Mutating a Nanobody against a Bacterial Phosphoesterase

The target is a bacterial phosphoesterase, a member of a broad class of enzymes that cleave phosphate ester bonds; the sequence used here may be one domain of it. The binder is a nanobody, a single antibody domain that contacts its target mainly through three variable loops, CDR1, CDR2 and CDR3. Residues are numbered sequentially along each chain as shown.

Target sequence: MDEQDYTIGIISDTHGLLRPGVSTVFQDVDLIIHAGDIGSQSVLNELKSMSTVVAVRGNMDHEAWARGLPLTEVAEIGKSLVYVLHDVSRLDLEPSSSGFLAVINGHTHRPLIKKQNGVLYVNPGNSGPGSSNPTVALMHIKDGTLSARVETI

Starting nanobody: QVQLQESGGGLVQPGGSLRLSCAASGDFSSLDRVGWYRQAPGHQRELVAVKFKFRPDYYTESVKGRFTISRDNARKMVYLQMNSLKPEDTAVYYCNAANYWTAGIRHSDYSYWGQGTQVTVSS

Backbone model:
């Protein structure tokens, strides 16, 4: 149990469109994290048909179906603790001192993976309509070590 | 299936205390994660506290040191002890429980929600 590896699909800013390539990239993931601006319930439901989904509310998720989506979420994946919010500029804690190994976010539509103070920050970029270079991210957890990469879809 | 019902809300003065209770029915022992969220009028729902099965409790920064989450499996109860209450703690508080991915086991359902209990902190 202590040595399990995990693959996490990370997607954001779908804005009501789930591109067909997402299902291929997320084919064998253990968990999907949606970092907000989902855009429609049908996107959320389609992701739930692929895997367990953790989702947060983005600034554009105004409709009644999104009312219960939290602004922030904490995910426990094996022994790794991950913080999820849409807009990282609104981060209200210090992730490393709070025990988080990763912060998953969106909002800027610009994919970014960086490590700061032992915390992996992942923005999967924009996967929605109107993007000329739509992206998602895959995050891997192996023996408690986190890594991620951006995938064009 | 699990059904959740909150109680213990009410009106309290700043600096006061309340203990919220969440009674569960059904297969409570299978739930890997229990937590509390809150939602003030005109605001988005926010995470307050999480009790994990195999790690220390999580609290959002604004409630650390003031709130304590606890769980009683024998009585099928989740509690939130709220001390040193402030007007900004005014909200509807929701109990949440889920089968959560811990140690690699996929669960069939992410979360169950209660109906909410109102907490009002005012002079």
């Amino acid at each position: 149990m202590d040595e399990q590896d995990y693959t996490i699909g990370i997607i954001s800013d779908t804005h009501g469109l789930l591109r067909p390539g997402v299902s291929t990239v997320f084919q064998d993931v253990d968990l999907i994290i949606h970092a907000g601006d989902i855009g429609s319930q049908s996107v959320l439901n389609e992701l739930k048909s692929m895997s367990t989904v953790v989702a947060v509310r983005g600034n554009m998720d105004h409709e009644a179906w999104a009312r219960g989506l939290p602004l922030t979420e904490v995910a426990e994946i094996g022994k790794s603790l991950v913080y999820v919010l849409h807009d990282v500029s609104r981060l209200d804690l210090e992730p490393s001192s709070s025990g988080f190994l990763a912060v998953i976010n969106g909002h800027t539509h610009r994919p970014l993976i960086k490590k700061q103070n032992g915390v992996l920050y992942v923005n999967p970029g924009n996967s929605g309509p109107g993007s000329s270079n739509p992206t998602v991210a895959l995050m891997h957890i192996k023996d408690g070590t986190l890594s991620a990469r951006v995938e064009t879809i | 299936q699990v059904q959740l019902q909150e109680s213990g809300g009410g009106l309290v003065q700043p600096g006061g205390s309340l203990r919220l209770s969440c009674a569960a029915s059904g297969d409570f022992s299978s739930l890997d994660r229990v937590g509390w969220y809150r939602q003030a009028p005109g605001h988005q729902r926010e995470l307050v506290a999480v009790k994990f099965k195999f790690r220390p409790d999580y609290y959002t920064e604004s409630v650390k040191g003031r709130f304590t989450i606890s769980r009683d499996n024998a009585r099928k109860m989740v509690y939130l002890q709220m001390n040193s209450l402030k007007p900004e703690d005014t909200a509807v508080y929701y109990c949440n429980a889920a089968n959560y991915w811990t140690a690699g086991i996929r669960h069939s359902d992410y979360s169950y929600w209660g109906q909410g209990t109102q907490v009002t902190v005012s002079s």

The starting design sits across a target strand that includes Glu73, Val74 and Glu76. From CDR1, the binder's Arg33 forms a salt bridge with Glu73 and its side chain hydrogen-bonds to the backbone of Val74. From CDR2, Phe52 lies against Val74, Glu76 and Leu81, while Arg55 pairs with Glu76, rests on Leu81 and reaches the backbone of Lys79. Tyr58 covers Val74, Leu93 and Phe100. The framework contributes too: Tyr37 contacts Pro70 and Glu73, Leu47 contacts Glu73 and Val74, and Gln44 and Arg45 meet the target loop around Gly68 and Leu71. From CDR3, His107 touches Thr52, and Tyr110 contacts Val54 and hydrogen-bonds to Glu73.

Every structure and every verdict on binding below is computed, and nothing has been measured in the laboratory. Each trial changes the best design so far, called the reference, and a variant replaces the reference only if it is predicted to bind better.

In trial 1 the binder is altered by Arg55 to Ile. Its predicted grip on the target is thereby greatly loosened, and the reference stands. In the reference, Arg55 has a salt bridge with Glu76, a hydrogen bond to the backbone of Lys79 and contact with Leu81. The model finds no reliable placement for the variant, so its new contacts cannot be read. Isoleucine offers neither a charge for Glu76 nor a broad aromatic surface, which may be why it is a poor replacement.

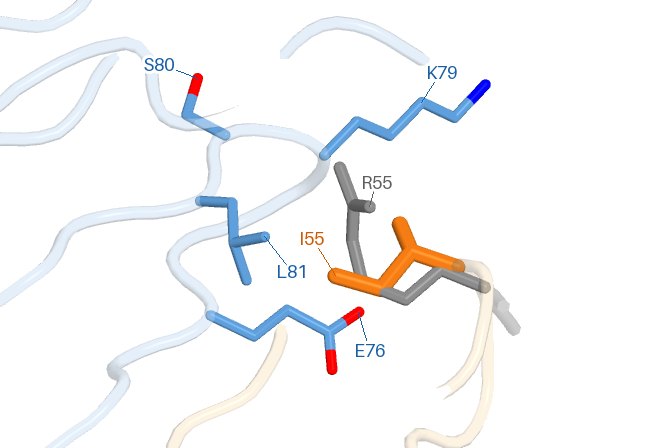
Arg55 to Ile in close-up, with the old side chain gray, the new one orange and the target's Glu76, Lys79, Ser80 and Leu81 blue. In every panel, a dashed line is a polar contact in that particular model; only those that persist from model to model count as bonds in the text.

Trial 2 replaces another CDR2 residue. The binder bearing Phe52 to Gly is predicted to stick to the target worse than the reference, which is kept. Phe52 lies against the target's Val74, Glu76 and Leu81; Gly52 keeps no lasting contact, and the whole binder is modelled in a different pose. Glycine has no side chain to fill the space left by the ring, a likely contributor to the loss.

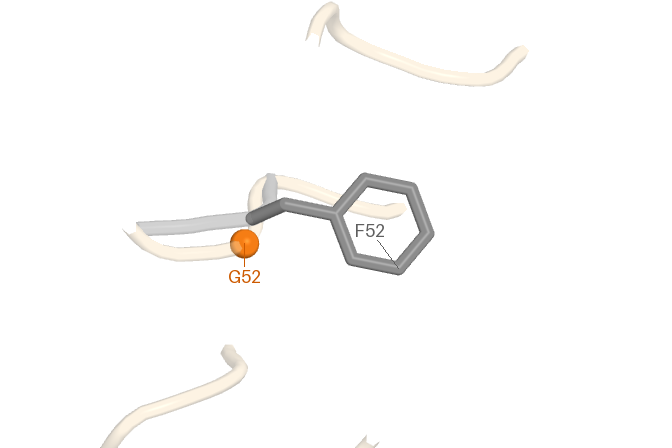
Phe52 to Gly, with the old binder laid onto the new pose; no target residue is close enough to be drawn.

Trial 3 moves to CDR3. Of the two, the reference and the Gly104 to Asp variant, the better predicted binder of the target is the reference. Gly104 only grazes the target's Tyr6, and Asp104 has no steady contact at all. So slight a change in contact does not explain the result, though an added negative charge without a partner may carry a cost.

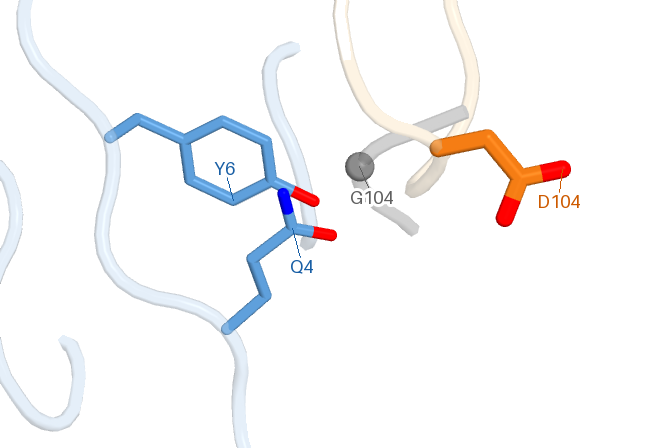
Gly104 to Asp in close-up, with the target's Gln4 and Tyr6.

In trial 4 the binder is altered by two neighboring CDR3 mutations, Trp101 to Ser and Thr102 to Ala. Its predicted grip on the target is thereby greatly tightened, and both mutations are carried into the new reference. Neither original residue has a steady target contact. Ser101 now lightly touches Tyr6, Glu76 and Gly78, while Ala102 still makes no steady contact. Elsewhere, the binder's Tyr100 settles on Val54, and the side chain of Gln39 hydrogen-bonds to the backbone of Arg67. One inference is that a large hydrophobic ring without a steady partner is a poor use of position 101, but the two mutations were not separated.

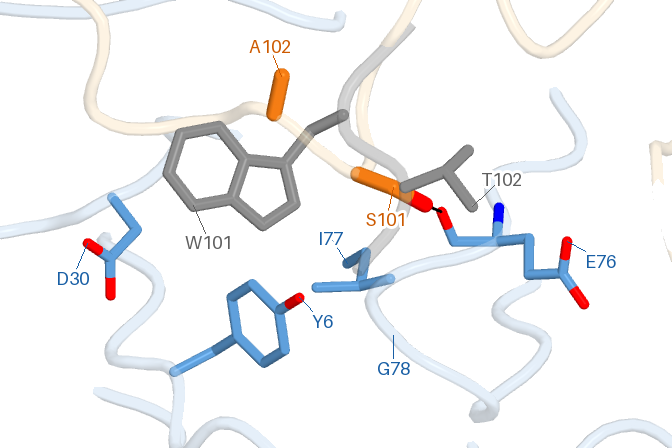
Trp101 to Ser and Thr102 to Ala in close-up, with the target's Tyr6, Asp30, Glu76, Ile77 and Gly78.

Trial 5 also changes adjacent CDR3 residues. The binder bearing Ala103 to Asn and Gly104 to Glu is predicted to stick to the target worse than the reference, so neither mutation is kept. Both original residues brush Asp30. Asn103 instead grazes Gln4 and Tyr6, while Glu104 finds no steady partner. Glutamate is negatively charged, like the nearby Asp30, so repulsion is possible, but the pair does not show which mutation does the harm.

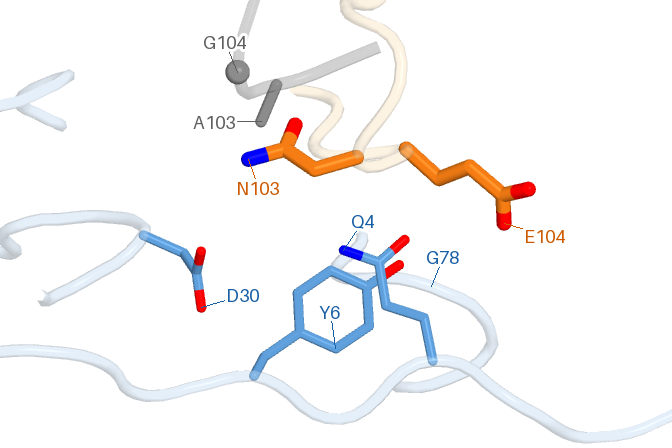
Ala103 to Asn and Gly104 to Glu, with the old binder laid onto the new pose and the target's Gln4, Tyr6, Asp30 and Gly78 drawn.

Trial 6 pairs Tyr100 to Asp with Gly104 to Leu. Of the two, the reference and this double variant, the better predicted binder is the reference, by a wide margin. Tyr100 rests on the target's Val54 and Ala75, and Asp100 loses both contacts. Leu104 gains only a light touch on Thr52 beside Asp30, and the pose shifts. A small charged side chain is ill suited to replace an aromatic ring against Val54 and Ala75, although Leu104 may share the blame.

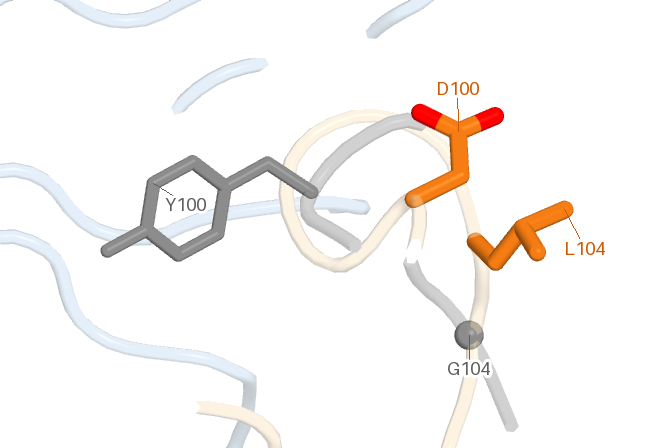
Tyr100 to Asp and Gly104 to Leu, with the old binder laid onto the new pose; no target residue is close enough to be drawn.

In trial 7 the binder is altered by Arg33 to Tyr and Tyr100 to Leu. Its predicted grip on the target is thereby greatly loosened, and the reference stays. Arg33 pairs with Glu73 and also bonds to the backbone of Val74; Tyr100 covers Val54 and Ala75. The variant's placement is too uncertain to show what replaces these contacts. Tyrosine cannot supply arginine's positive charge opposite Glu73, a plausible part of the loss, but the effects of the two mutations cannot be divided.

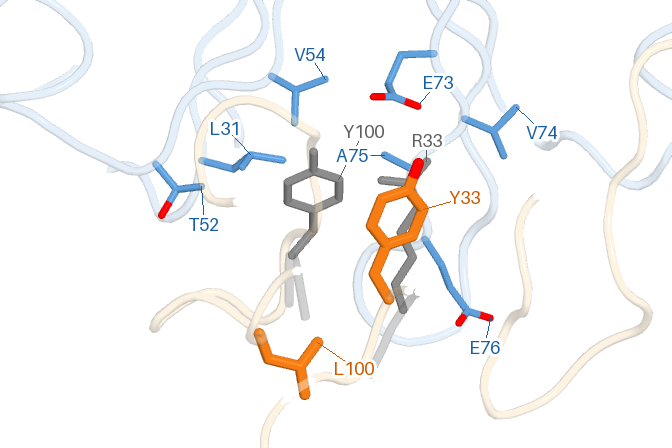
Arg33 to Tyr and Tyr100 to Leu, with the variant laid onto the earlier design's pose and the target's Leu31, Thr52, Val54, Glu73, Val74, Ala75 and Glu76 drawn.

Trial 8 joins a CDR2 change to a CDR3 change. The binder bearing Tyr58 to Gln and Ser101 to Gly is predicted to stick to the target far worse than the reference, which is retained. Tyr58 lies on Val74 and Phe100, while Ser101 makes only light contacts with Tyr6, Glu76 and Gly78. No dependable pose emerges for the variant. Glutamine lacks the ring that tyrosine lays against this largely hydrophobic patch, a reasonable but unisolated explanation.

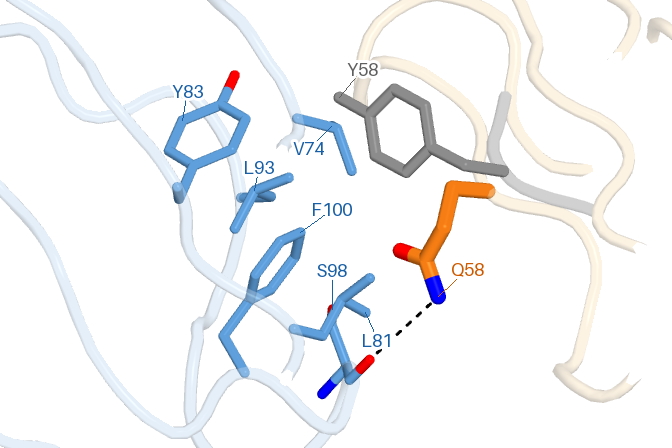
Tyr58 to Gln in close-up, with the target's Val74, Leu81, Tyr83, Leu93, Ser98 and Phe100.

Trial 9 tests a single CDR3 mutation. Of the two, the reference and the Gly104 to Leu variant, the better predicted binder is clearly the reference. Yet Leu104 gains contact with Tyr6, Asp30 and Leu31, where Gly104 had only brushed Asp30. Tyr58 also reaches Leu93, Ala103 meets Thr52, and the backbone of Ser108 hydrogen-bonds to Thr52. The added contacts do not explain the large loss; more touching is not always predicted to mean tighter binding.

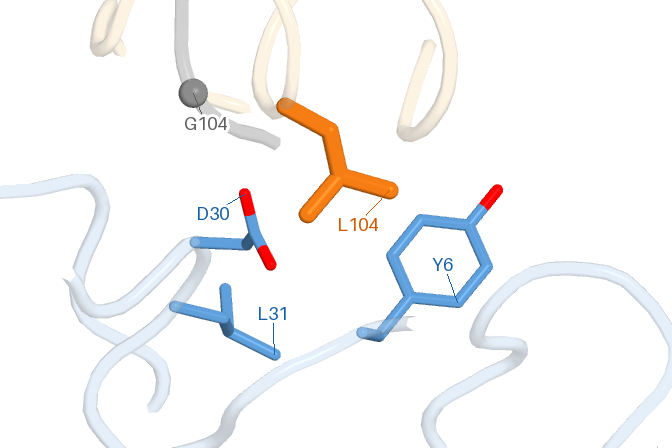
Gly104 to Leu in close-up, with the target's Tyr6, Asp30 and Leu31.

In trial 10 the binder is altered by Arg33 to Leu and Ala103 to Ser. Its predicted grip on the target is thereby greatly loosened, and neither mutation is adopted. Arg33 holds Glu73 through a salt bridge and bonds to the backbone of Val74, whereas Ala103 merely grazes Asp30. The new pose is unreliable. Leucine has no charge with which to answer Glu73, which probably matters, though Ser103 was not tested alone.

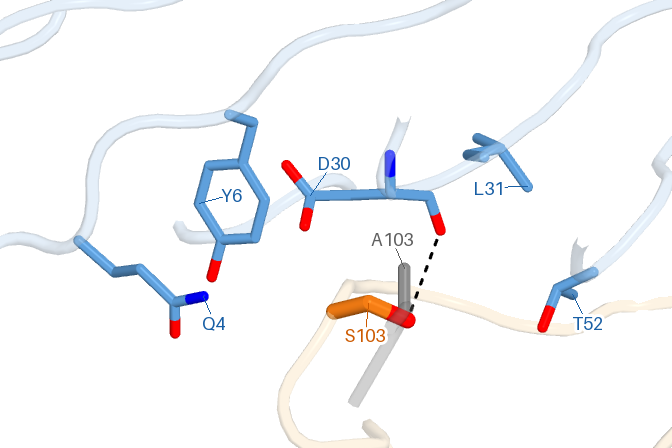
Ala103 to Ser in close-up, with the target's Gln4, Tyr6, Asp30, Leu31 and Thr52.

Trial 11 returns to position 55. The binder bearing Arg55 to Tyr and Gly104 to Asp is predicted to stick to the target far worse than the reference, which remains in place. Tyr55 touches Glu76, Lys79, Ser80 and Leu81 and hydrogen-bonds to the backbones of Lys79 and Ser80, but the salt bridge with Glu76 is gone. Asp104 has no steady contact. Ile105 gains Asp30, while Tyr100 loses Ala75. Tyr55 looks well engaged, so the contacts leave the size of the loss unexplained, and Asp104 may be partly responsible.

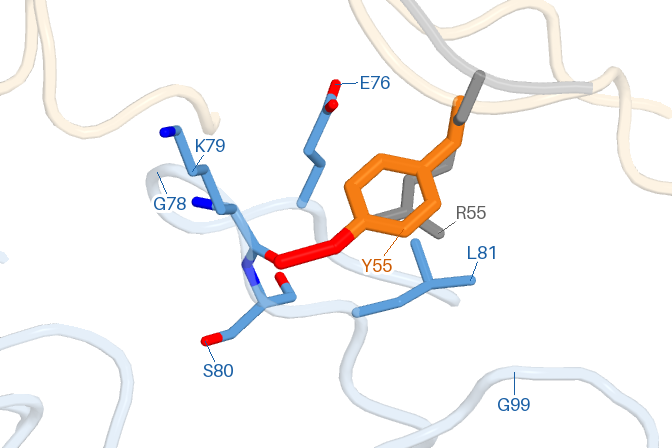
Arg55 to Tyr in close-up, with the target's Glu76, Gly78, Lys79, Ser80, Leu81 and Gly99.

Trial 12 combines Arg55 to Pro with Tyr100 to Leu. Of the two, the reference and this double variant, the better predicted binder is the reference, again by a large margin. The reference has Arg55 on Glu76, Leu81 and the Lys79 backbone, and Tyr100 on Val54 and Ala75. The variant yields no trustworthy pose. Proline is compact and uncharged, so it cannot reproduce arginine's salt bridge, but Leu100 could also contribute.

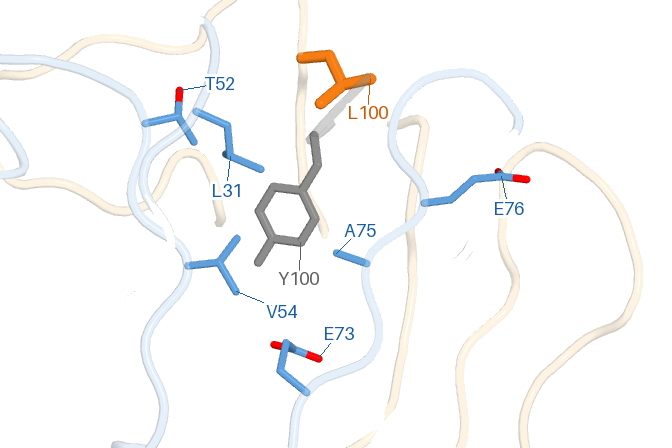
Tyr100 to Leu, with the variant laid onto the earlier design's pose and the target's Leu31, Thr52, Val54, Glu73, Ala75 and Glu76 drawn.

In trial 13 the binder is altered by Phe52 to Trp and Tyr110 to Asp. Its predicted grip on the target is thereby greatly loosened, so the reference is unchanged. Trp52 keeps the contacts of Phe52 with Val74, Glu76 and Leu81. Asp110, however, loses tyrosine's contact with Thr52, and Tyr100 no longer meets Ala75. The loss of the Tyr110 ring is a possible cause, but a cost from the bulkier Trp52 cannot be excluded.

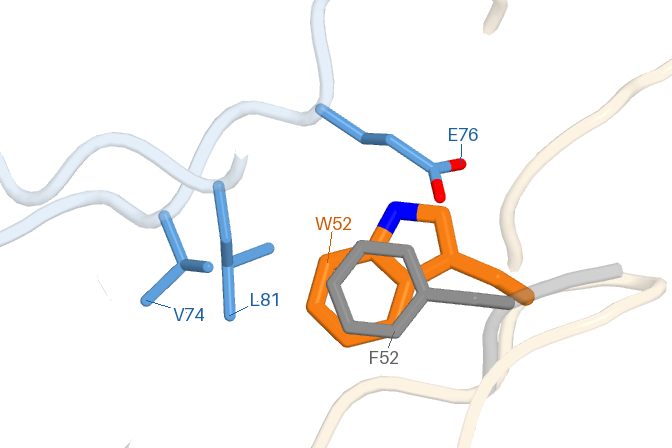
Phe52 to Trp in close-up, with the target's Val74, Glu76 and Leu81.

Trial 14 changes position 55 alone. The binder bearing Arg55 to Phe is predicted to stick to the target better than the reference, and Phe55 is carried forward. The salt bridge with Glu76 and the hydrogen bond to the Lys79 backbone disappear, but the ring lies against Glu76, Lys79, Ser80 and Leu81. Nearby, Val50 reaches Val74, and the backbones of Lys53 and Phe54 hydrogen-bond to Glu76. The broader contact probably compensates for the lost charge.

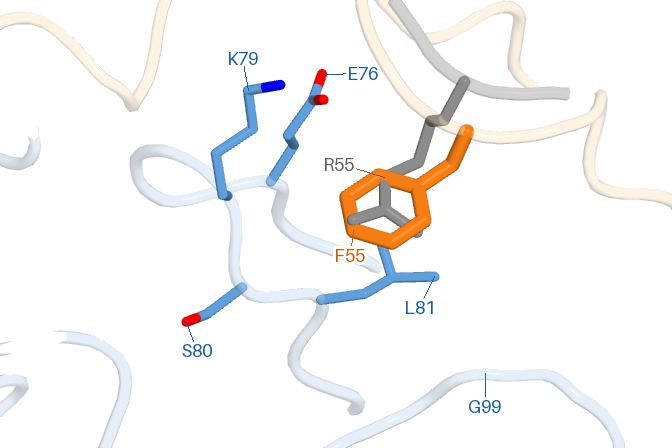
Arg55 to Phe in close-up, with the target's Glu76, Lys79, Ser80, Leu81 and Gly99.

Trial 15 alters two more CDR2 residues, Phe52 to Leu and Lys53 to Asn. Of the two, the reference and this double variant, the better predicted binder is the variant, and both mutations are kept. Leu52 still covers Glu76 and Leu81 but gives up Val74. Asn53 keeps the backbone hydrogen bond to Glu76 and adds one from its side chain. Asp109 gains a salt bridge with Lys48, and Phe54 moves from Glu76 to Gly78. Against this, Val50 loses Val74, and Ser101 loses a hydrogen bond to the Gly78 backbone. The new polar links may outweigh these losses, but the mutations' separate shares are unknown.

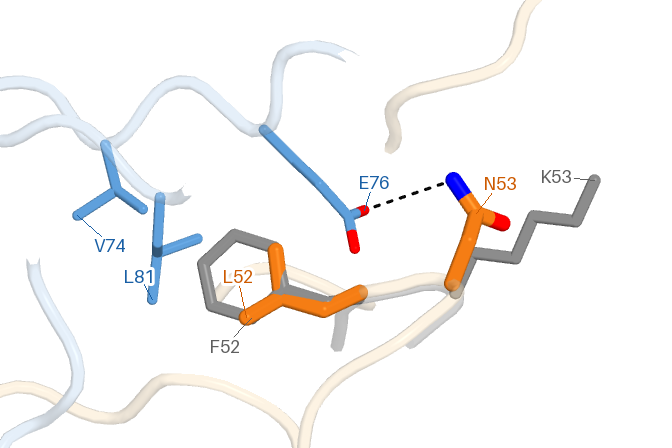
Phe52 to Leu and Lys53 to Asn in close-up, with the target's Val74, Glu76 and Leu81.

In trial 16 the binder is altered by Leu52 to Gln and Ser108 to Asn. Its predicted grip on the target is thereby greatly loosened, and the reference stands. Leu52 lies on Glu76 and Leu81; Ser108 lightly touches Lys48, Ser49, Ser51 and Thr52. The variant has no pose firm enough to interpret. Glutamine's polar side chain is less suited than leucine to contact with Leu81, though Asn108 may also contribute.

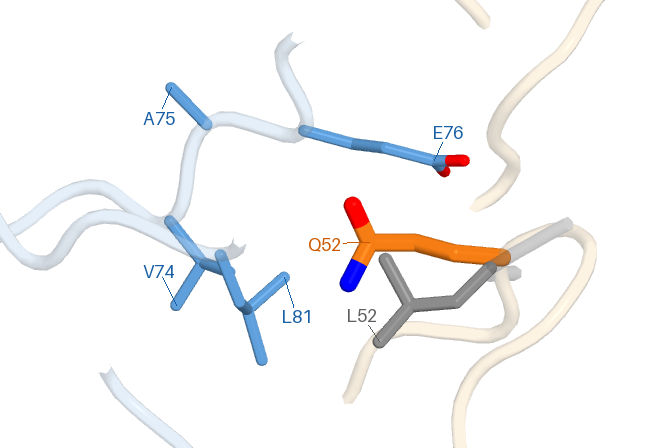
Leu52 to Gln in close-up, with the target's Val74, Ala75, Glu76 and Leu81.

Trial 17 combines Phe55 to Ile with Ala102 to Phe. The binder bearing both is predicted to stick to the target worse than the reference, and neither is kept. Ile55 retains Leu81 but loses Glu76, Lys79 and Ser80. Phe102 gains Tyr6, Asp30, Leu31 and Ile77, and Tyr110 meets Thr52. The smaller, non-aromatic Ile55 probably gives up useful surface, and the new contacts in CDR3 do not make up the difference.

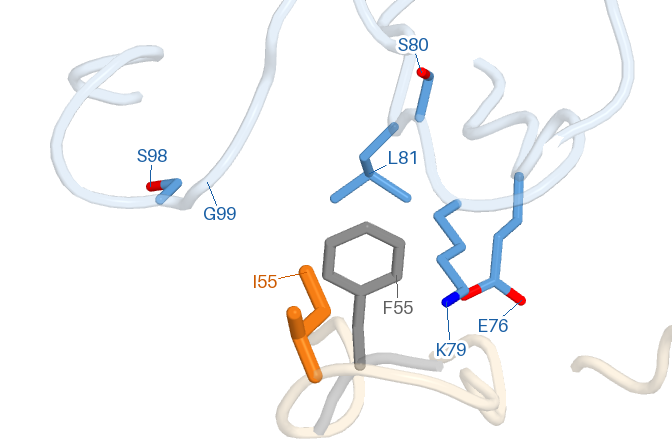
Phe55 to Ile in close-up, with the target's Glu76, Lys79, Ser80, Leu81, Ser98 and Gly99.

The best design overall is therefore the variant from trial 15. It carries Phe52 to Leu, Lys53 to Asn, Arg55 to Phe, Trp101 to Ser and Thr102 to Ala, and is predicted to bind far better than the starting nanobody.

Best design: QVQLQESGGGLVQPGGSLRLSCAASGDFSSLDRVGWYRQAPGHQRELVAVKLNFFPDYYTESVKGRFTISRDNARKMVYLQMNSLKPEDTAVYYCNAANYSAAGIRHSDYSYWGQGTQVTVSS

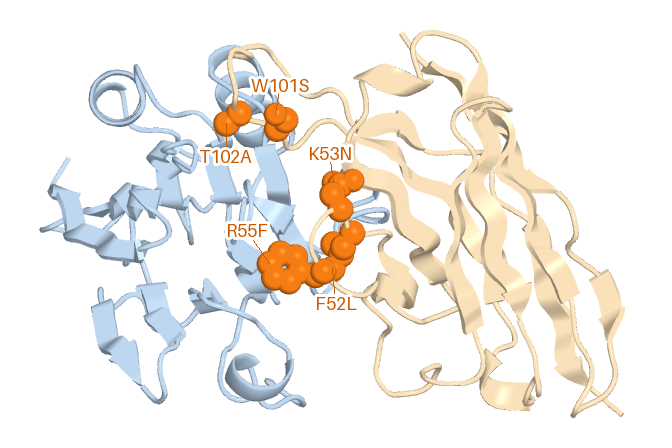
The whole final complex, with the target pale blue, the binder pale orange and the side chains that differ from the start shown as orange spheres.

For this target, the predictions favor a binder that meets the strand at Glu73 to Glu76 with a mixture of charge and hydrophobic surface. At position 33, arginine is the choice to keep: it pairs with Glu73, and both variants lacking it fare far worse, though each also carries another mutation. Tyrosines at 58, 100 and 110 are likewise worth keeping for their aromatic contacts, with the same caution about paired changes.

In CDR2, position 52 needs a side chain that can cover Leu81. Leucine serves in the best design, glycine is predicted to be worse, and glutamine fares badly in a pair. Asparagine at 53 can add a side-chain hydrogen bond to Glu76, although its benefit was never separated from that of Leu52. At position 55, phenylalanine is favored over arginine, and isoleucine is a poor substitute for arginine. Tyrosine and proline fail only in combinations, so neither is judged alone.

In CDR3, serine at 101 and alanine at 102 are favored together over tryptophan and threonine. Glycine at 104 is best left alone: aspartate and leucine each weaken predicted binding as single mutations, even though leucine adds contacts. What to avoid, then, is losing the charge opposite Glu73, trimming the surface that covers Leu81, and filling position 104 merely to touch more of the target.